# Shaping a nanobody against nicotinate-nucleotide adenylyltransferase

The binding site on this nicotinate-nucleotide adenylyltransferase, from an Acholeplasmataceae bacterium, mixes greasy side chains with charged groups and exposed backbone. A binder must cover the nonpolar surface without leaving buried polar groups short of partners. Here a script makes changes to a 125-residue nanobody, each round starting from the best design so far, the incumbent. All structures and binding outcomes come from computation, not experiment.

Target sequence: MIVVFGGTFNPPTKAHKEIAEKIKSLFKPTKIIVLPTGDSYTWKKDFVDFSLRQEMLKLVFKEKIYQVSSLENKENYEGTYQSLLQIKELYQEDVYFLLGADNLLYINKWVDYEKIIKEFKLIVVKRDNILIEKYINNNFPSQKDNFTIVNCNLPLSSSHFRSNPKTEADLLDKKVYEYILKHNLYGVNNDV

Starting nanobody: EVQLQASGGGFVQPGGSLRLSCAASGYGADLLTIGWFRQAPGKEREFVSAISGAGSPYTYYADSVKGRFTISRDNSKNTVYLQMNSLRAEDTATYYCAPDPDSSFGDPRMEDDYWGQGTQVTVSS

Predicted structure:
């Protein structure tokens, strides 16, 4: 089976790698597709270009089980359902979608969310005290067998790094932080 | 389902202050990362500030508002606040509060109704 690990990865963090390693251990997939969002997201002004995010992801996800994909870096991004469908057709394997419990609380605002839940298996990462089991049972009772919950208490995020890039270097892989310094990203080289 | 309602906009002189409120309701609303976004006429919607939920909240800001705006959260009222100080003409916009889609799982295309009505902030001499 293939696991799709979507996100902005702006930048990739140790928490992203730790989640992926836990999924590798628990599910033993044939492939984990790391699927960064493309440059078409206009509301994220702090969004580093796709090519730079892709380079940083390749520094973190080096093992052969990981594949960093450019599938969502296109002008007419059609949403997660279409990405999952294209991956399923390309690899001819069962496709599991990895998402956070907090994202599930808003999934009804996602394009084609009903098709995602109906047609794909979902791995839900429970990072906080979200009552996600109850939420699934109340809102998706006929698809509850499509959800698998994984406990991963890693509350750190890319936005935390971007808020304090000089003081939060430990959130990142050393090679990613060196890449950020070299390319002067996220204001990391600005004076205090 | 989670519901977010922005309020507190108004007219203010340059250098003035306003406080915006984002009232949250629904299962897990206090655990969500909530962001402020703004859109001026003829411009694209842009990120302003966000605050994470859970026991160790973190804040972050767009460069254009750092040092002038402060985001905060009162979980007893299920409300996120944006304190806007030293306002400038370029801060004039409709302000929206929404869940911040900057998670590891990426946000697919959203419908226009996701943002709600927003609240107007006008900075004019």
């Amino acid at each position: 089976m293939i696991v799709v690990f979507g996100g902005t990865f702006n930048p990739p963090t140790k928490a992203h790698k730790e989640i992926a390693e836990k999924i590798k251990s628990l599910f033993k997939p044939t492939k984990i597709i790391v699927l960064p969002t493309g440059d078409s997201y206009t509301w994220k002004k702090d969004f580093v270009d796709f090519s730079l995010r892709q380079e940083m992801l390749k520094l973190v996800f080096k093992e052969k089980i990981y594949q960093v994909s450019s599938l969502e870096n296109k002008e007419n991004y059609e949403g997660t359902y279409q990405s999952l469908l294209q991956i399923k057709e390309l690899y001819q394997e069962d496709v599991y979608f990895l998402l956070g419990a907090d994202n599930l609380l808003y999934i009804n605002k996602w394009v084609d969310y009903e098709k995602i839940i109906k047609e794909f298996k979902l791995i839900v990462v429970k990072r906080d005290n979200i009552l996600i089991e109850k939420y699934i049972n109340n809102n998706f009772p006929s698809q509850k067998d499509n959800f698998t919950i994984v406990n991963c208490n890693l509350p750190l995020s890319s936005s935390h790094f971007r808020s304090n890039p000089k003081t939060e270097a430990d959130l990142l892989d050393k090679k990613v932080y060196e890449y950020i310094l070299k390319h002067n990203l996220y204001g990391v080289n600005n004076d205090v | 389902e989670v519901q977010l309602q922005a309020s507190g906009g108004g007219f203010v002189q340059p250098g003035g202050s306003l406080r915006l409120s984002c009232a949250a309701s629904g299962y897990g609303a206090d655990l969500l990362t909530i962001g402020w976004f703004r859109q001026a006429p003829g411009k694209e919607r842009e990120f302003v500030s966000a605050i994470s939920g859970a026991g160790s909240p973190y804040t972050y800001y767009a460069d254009s508002v750092k040092g002038r705006f402060t985001i905060s959260r009162d979980n007893s009222k299920n409300t996120v606040y944006l304190q806007m100080n030293s306002l400038r003409a370029e801060d004039t916009a409709t302000y929206y509060c929404a869940p911040d889609p900057d998670s590891s799982f990426g946000d697919p295309r959203m419908e226009d109704d996701y943002w709600g009505q927003g609240t107007q902030v006008t900075v004019s001499s």

Residues are numbered sequentially along each chain, not by an antibody scheme. CDR1, CDR2 and CDR3 are the nanobody's binding loops.

## Round 1: Leu32Tyr

Q: Would ordering Leu32Tyr give me a better binder than the starting design?

A: No, it is predicted to be worse. In CDR1, Leu32 rests against target Leu105, whereas the tyrosine variant has no reliable pose. The larger ring may fit this nonpolar contact poorly, and leucine stays.

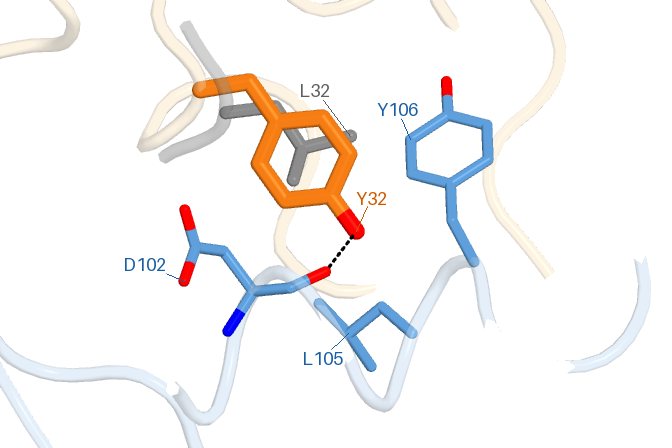
Leu32Tyr, with the old side chain gray, the new one orange, and target Asp102, Leu105 and Tyr106 blue. These views use one predicted model apiece and draw its polar contacts as dashes; the text follows the consensus of the predictions, so the two can differ.

## Round 2: Tyr58His and Tyr114Asp

Q: How do Tyr58His and Tyr114Asp affect affinity?

A: Predicted affinity decreases, so both are dropped. Tyr58 in CDR2 lies against target His160, and Tyr114 in CDR3 against target Tyr106 and Lys109. The variant cannot be placed with confidence. Lost aromatic packing is a plausible cause, but neither change is isolated.

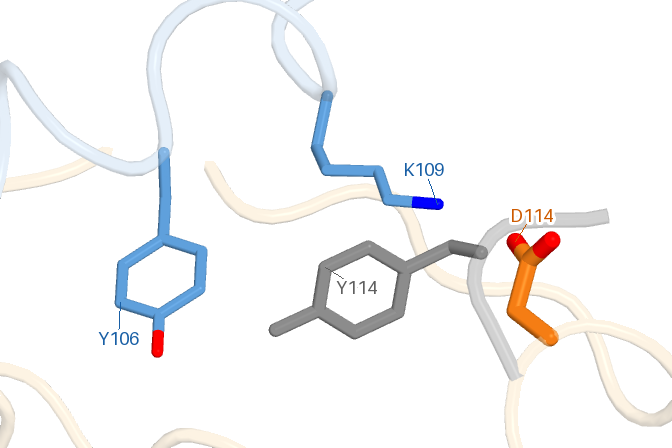
Tyr114Asp with target Tyr106 and Lys109.

## Round 3: Tyr58Arg

Q: Does the binder attach better after Tyr58Arg?

A: No, it is expected to attach about as before, and the incumbent stays. Arginine gives up the contact with target His160 and finds no lasting partner, while binder Asp107 loses its backbone hydrogen bond to target Tyr41. The CDR2 ring therefore seems dispensable.

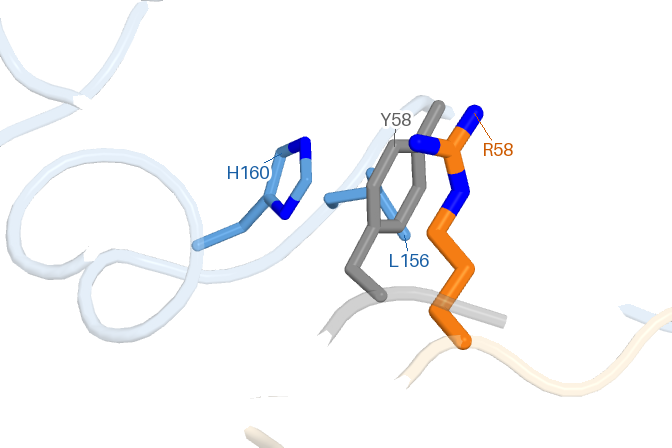
Tyr58Arg with target Leu156 and His160.

## Round 4: Arg109Glu

Q: Would one anticipate weaker binding with Arg109Glu?

A: No, comparable binding is predicted, and the change is not kept. In CDR3, Arg109 hydrogen-bonds to the backbones of target Tyr77 and Val111 and leans on Val111. The glutamate variant has no dependable pose, so contacts cannot explain why reversing the charge is tolerated.

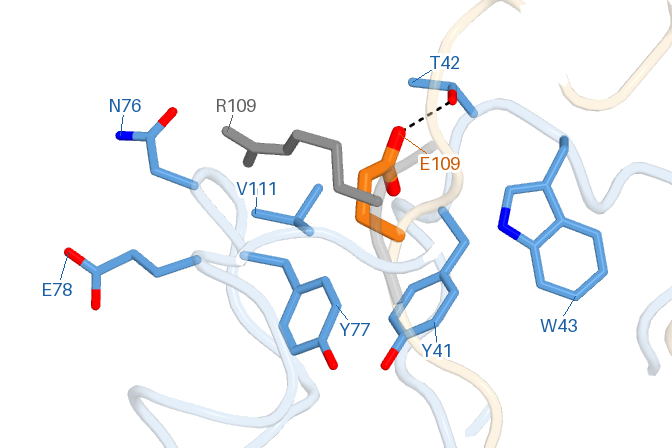
Arg109Glu with target Tyr77, Glu78 and Val111.

## Round 5: Tyr27Phe, Leu32Asn and Ala54Leu

Q: Would Tyr27Phe, Leu32Asn and Ala54Leu give me a better binder?

A: No, the prediction is a worse one, and all three are discarded. In CDR1, Tyr27 meets target Tyr135 and Leu32 meets target Leu105, while Ala54 in CDR2 has no regular partner. The variant's placement is uncertain. A second setback on replacing Leu32 suggests that leucine suits the spot, though the other changes could be responsible.

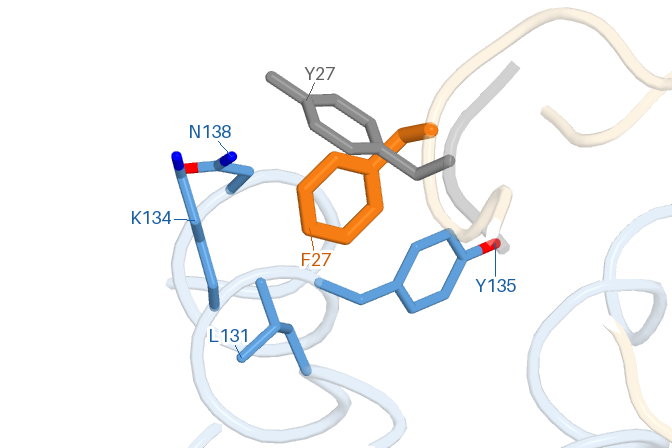
Tyr27Phe with target Leu131 and Tyr135.

## Round 6: Pro101Tyr, Phe105Tyr and Gly106Gln

Q: What do Pro101Tyr, Phe105Tyr and Gly106Gln do to affinity?

A: They have no discernible effect on computed affinity, so the incumbent stands. In CDR3, Pro101 touches target Trp43, Phe105 sits against target Phe5, Leu99 and Gly100, and Gly106 grazes target Gly6, Gly7 and Trp110. No trustworthy pose shows where the bulkier replacements go.

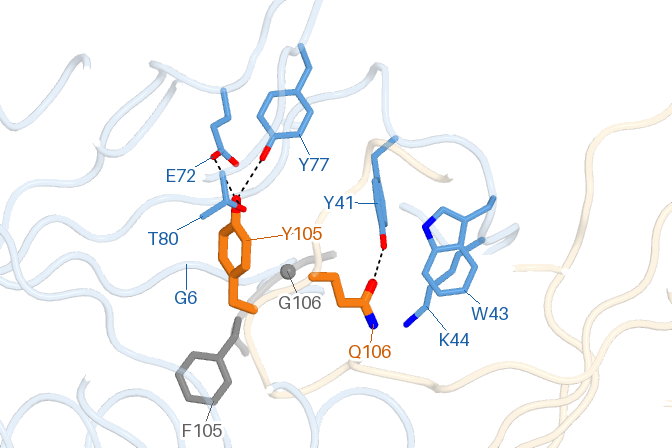
Phe105Tyr and Gly106Gln with target Gly6, Tyr41 and Trp43.

## Round 7: Ser103Val and Phe105Tyr

Q: Could you say whether Ser103Val and Phe105Tyr help the binder attach?

A: Modelled attachment is about as before, and neither is adopted. In CDR3, Ser103 only brushes target Gly7, Thr8, Asp102 and Asn103. The changes remove its hydroxyl and add one to the ring facing target Phe5 and Leu99, but the new contacts are unresolved.

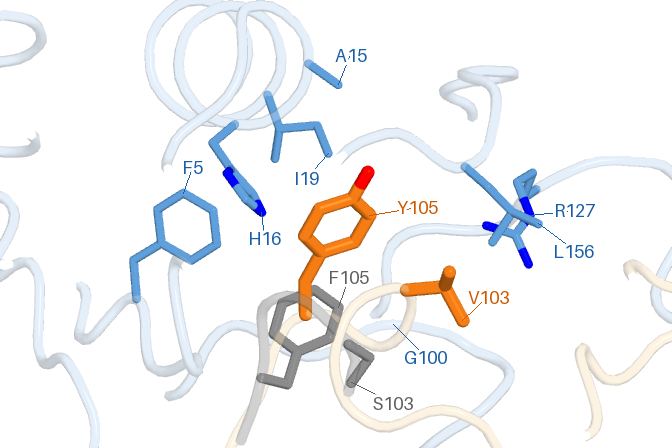
Phe105Tyr and Ser103Val with target Phe5, His16, Ile19 and Arg127.

## Round 8: Glu111Arg

Q: Should Glu111Arg bind less well than the incumbent?

A: No, better binding is predicted, and it becomes the incumbent. Glu111 in CDR3 hardly reaches target Lys109. Arginine lies along target Lys109 and Val111 and forms a backbone-to-backbone hydrogen bond with that lysine. Since both are positive, packing and backbone pairing seem likelier explanations than charge.

The whole pose also shifts. Binder Glu1 gains a hydrogen bond to target Asn108 and binder Tyr27 reaches target Leu105, while the hydrogen bonds to target Tyr41 and Tyr77 are lost.

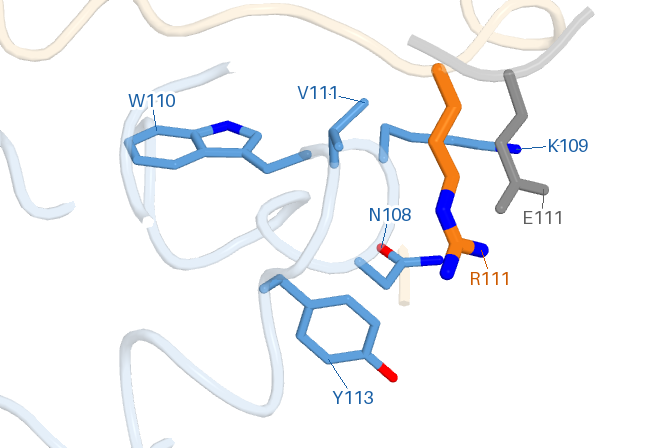
Glu111Arg with target Asn108, Lys109, Trp110 and Val111.

## Round 9: Gly28Asp and Asp113Glu

Q: Would ordering Gly28Asp with Asp113Glu get me a better binder?

A: No, a far worse one is predicted, and neither is kept. Gly28 in CDR1 skims target Leu105, and Asp113 in CDR3 forms a salt bridge with target Lys109. The variant has no convincing pose. A charge beside the leucine may be costly, or the longer acid may misalign the bridge.

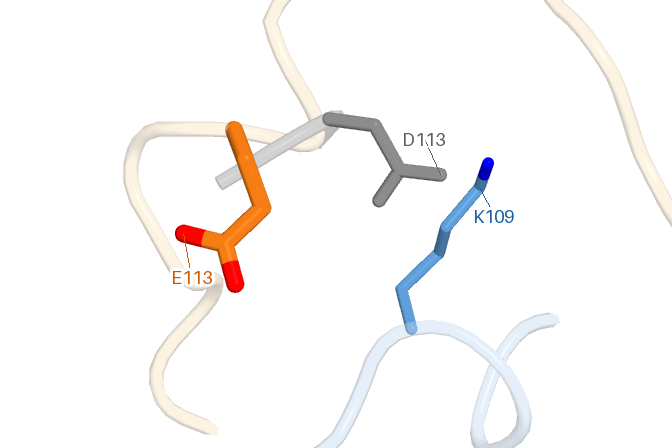
Asp113Glu, laid onto the earlier design's pose, with target Lys109.

## Round 10: Ser104Asp

Q: What is the effect of Ser104Asp on affinity?

A: Predicted affinity increases, and the change is carried forward. Ser104 in CDR3 hydrogen-bonds to target Asp102 and Arg127. Aspartate instead makes a salt bridge with target Arg127, touches Ser157, and forms hydrogen bonds with His16 and the backbone of Ser158. A carboxylate probably suits this cluster of positive charge and hydrogen-bond donors.

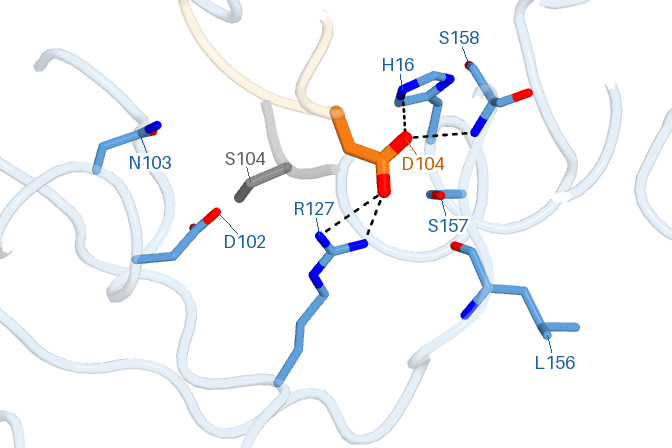
Ser104Asp with target His16, Arg127, Ser157 and Ser158.

## Round 11: Met110Val

Q: Does Met110Val make the binder attach better?

A: No, predicted attachment is much the same, so methionine stays. This CDR3 residue lies against target Tyr106, Lys109 and Trp110, whereas the shorter valine only grazes target Lys109 and Val111. Binder Asp104 also loses its contacts with target Ser157 and Ser158. The contacts do not explain why these losses cost so little.

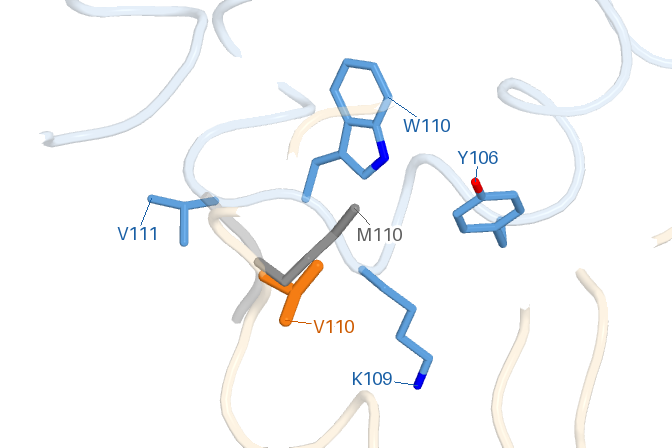
Met110Val with target Tyr106, Lys109, Trp110 and Val111.

## Round 12: Leu31Tyr, Gly106Ala and Arg109Lys

Q: Would one expect weaker binding from Leu31Tyr, Gly106Ala and Arg109Lys?

A: No, stronger binding is expected, and all three enter the incumbent. In CDR1, Tyr31 extends leucine's contact with target Ile130 to Asp128 and Asn129. In CDR3, Ala106 keeps glycine's backbone bond to target Gly6 and adds packing against target Phe97 and Trp110. Binder Lys109 retains arginine's contacts, adds target Glu78 and restores the hydrogen bond to the backbone of target Tyr77. Each adds contact, so none can claim the gain alone.

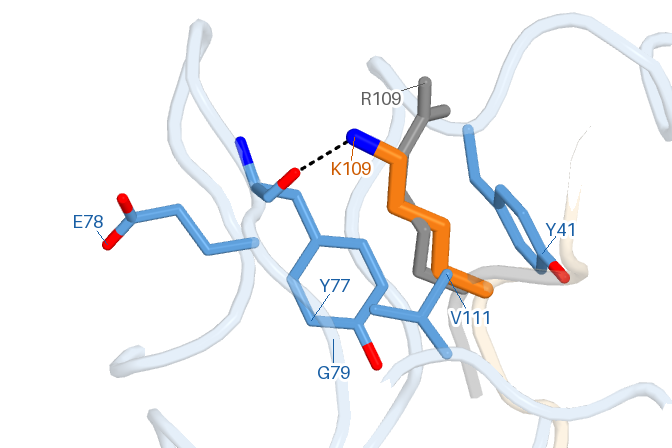
Arg109Lys with target Tyr77, Glu78, Gly79 and Val111.

## Round 13: Ser103Tyr, Phe105Trp and Arg111Ala

Q: Would Ser103Tyr, Phe105Trp and Arg111Ala improve on the binder I have now?

A: No, they are predicted to make it worse and are set aside. Within CDR3, Tyr103 loses serine's faint contact with target Thr8. Trp105 occupies the same largely nonpolar pocket as phenylalanine and adds a backbone bond to target Gly7. Ala111 keeps the backbone bond to target Lys109 but loses arginine's packing and its hydrogen bond to target Asn108. That loss is a plausible cause, though it is not tested separately.

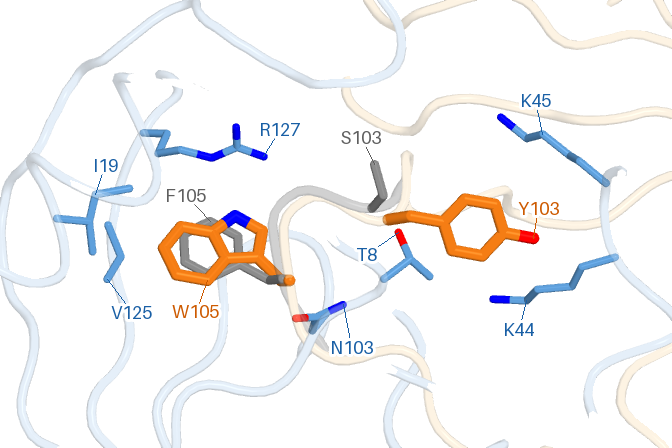
Phe105Trp and Ser103Tyr with target Thr8, Ile19, Val125 and Arg127.

## Round 14: Asp107Pro and Pro108Gly

Q: How does affinity respond to Asp107Pro and Pro108Gly?

A: Computed affinity increases, and both are kept. In CDR3, Asp107 hydrogen-bonds to target Thr8 and Thr37, and Pro108 rests on target Trp110. Afterwards Pro107 takes over that tryptophan contact and makes a backbone hydrogen bond to target Tyr41, while Gly108 touches the target only lightly. Binder Pro101 also gains contact with target Tyr41. Moving the proline may let the loop fit these aromatic residues more closely.

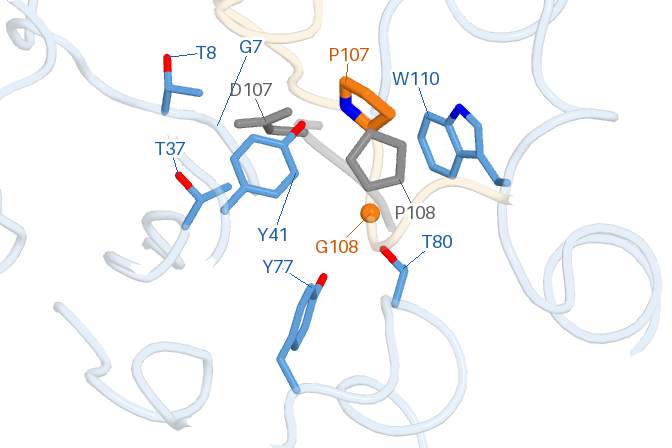
Asp107Pro and Pro108Gly with target Thr8, Thr37, Tyr41 and Trp110.

## Round 15: Ala106Met

Q: After Ala106Met, does the binder attach better than before?

A: No, it is modelled to attach less well, and alanine stays. In CDR3, Ala106 now sits against target Gly7 and Tyr41. Methionine reaches target Gly6, Leu35 and Phe97, but its neighbours Phe105 and Pro107 lose their backbone hydrogen bonds to target Asn103 and Tyr41. Accommodating it appears to disturb this version of the loop.

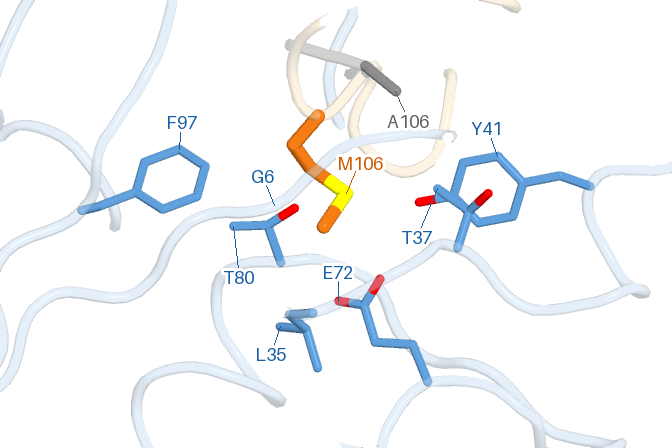
Ala106Met with target Gly6, Leu35, Tyr41 and Phe97.

## Round 16: Gly108Lys

Q: Would one anticipate Gly108Lys binding less well than the incumbent?

A: Yes, weaker binding is predicted, so glycine remains. This CDR3 glycine brushes target Tyr41, Tyr77, Thr80 and Trp110. Lysine presses against target Tyr106 and Trp110, but binder Asp102 and Ser103 lose hydrogen bonds to target Asn10 and Thr8. The long side chain may displace other parts of the loop.

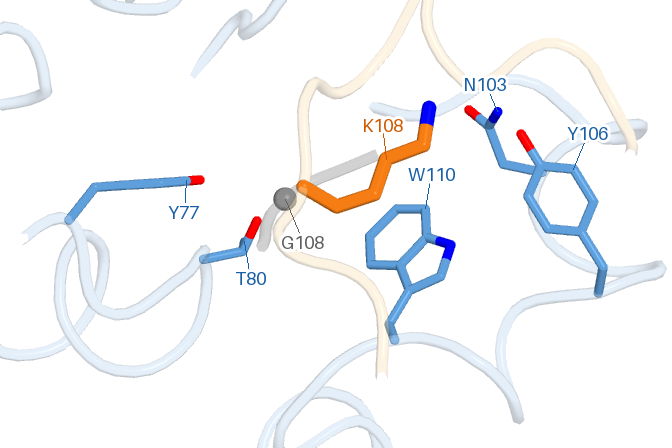
Gly108Lys with target Tyr77, Thr80, Tyr106 and Trp110.

## Round 17: Phe105Arg

Q: Would ordering Phe105Arg give me a better binder?

A: No, a worse one is expected, and the incumbent stands. Phe105 in CDR3 nestles among target Phe5, Ile19, Leu98, Leu99, Gly100, Val125 and Arg127. Arginine keeps only Gly100 of these and forms a salt bridge with target Asp102. The bridge apparently cannot repay the lost nonpolar packing.

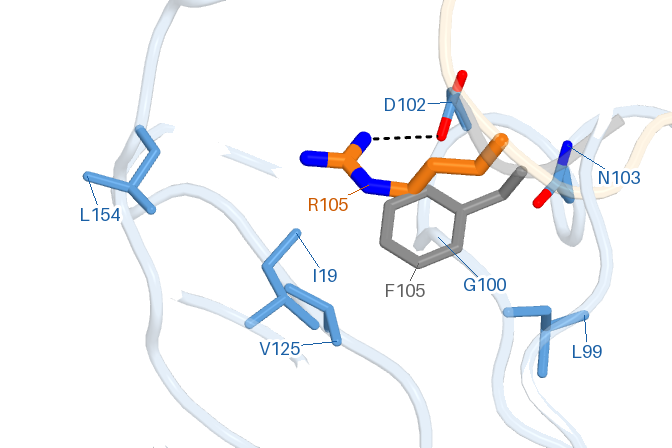
Phe105Arg with target Ile19, Leu99, Gly100 and Asp102.

## Round 18: Phe105Glu

Q: What does Phe105Glu do to affinity?

A: Predicted affinity decreases, so phenylalanine is retained. Glutamate preserves much of the ring's packing and forms a salt bridge with target Arg127, but it loses target Val125 and sits near the negative target Asp102. Both charges fare poorly here, which suggests a pocket that prefers a neutral ring.

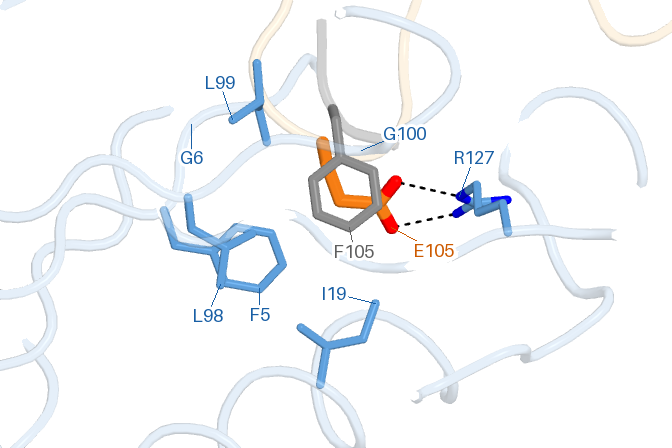
Phe105Glu with target Phe5, Ile19, Leu99 and Arg127.

## The resulting design

The best design is the incumbent from round 14, carrying Leu31Tyr, Ser104Asp, Gly106Ala, Asp107Pro, Pro108Gly, Arg109Lys and Glu111Arg. It is predicted to bind far better than the start, and its interface is modelled with confidence.

Final sequence: EVQLQASGGGFVQPGGSLRLSCAASGYGADYLTIGWFRQAPGKEREFVSAISGAGSPYTYYADSVKGRFTISRDNSKNTVYLQMNSLRAEDTATYYCAPDPDSDFAPGKMRDDYWGQGTQVTVSS

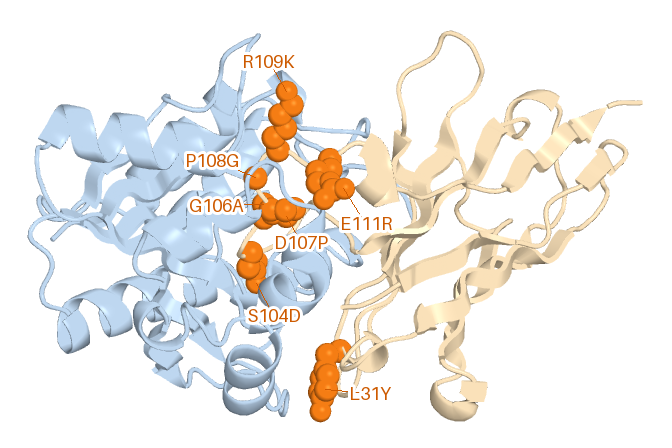
The whole final complex, with the target pale blue, the binder pale orange and side chains that differ from the start as orange spheres.

## What this target wants from a binder

The predictions favor an interface carried mainly by CDR3. The clearest preferences, each supported by single changes, are aspartate at binder position 104 beside target Arg127, a neutral aromatic ring at 105 in the pocket around target Phe5 and Leu99, and arginine at 111 along target Lys109 to Val111.

Between these anchors, they favor compact alanine, proline and glycine at binder positions 106 to 108, followed by lysine against target Tyr77, although these arrive in combinations. Binder Tyr31, Leu32, Asp113 and Tyr114 supply surrounding packing and a salt bridge, while positions 58 and 110 seem more forgiving.

The predictions argue against a charge at binder position 105, tyrosine at 32, and methionine at 106 or lysine at 108 in the final loop. A new contact appears to be a poor trade when it costs the pocket its ring or disturbs the loop around it.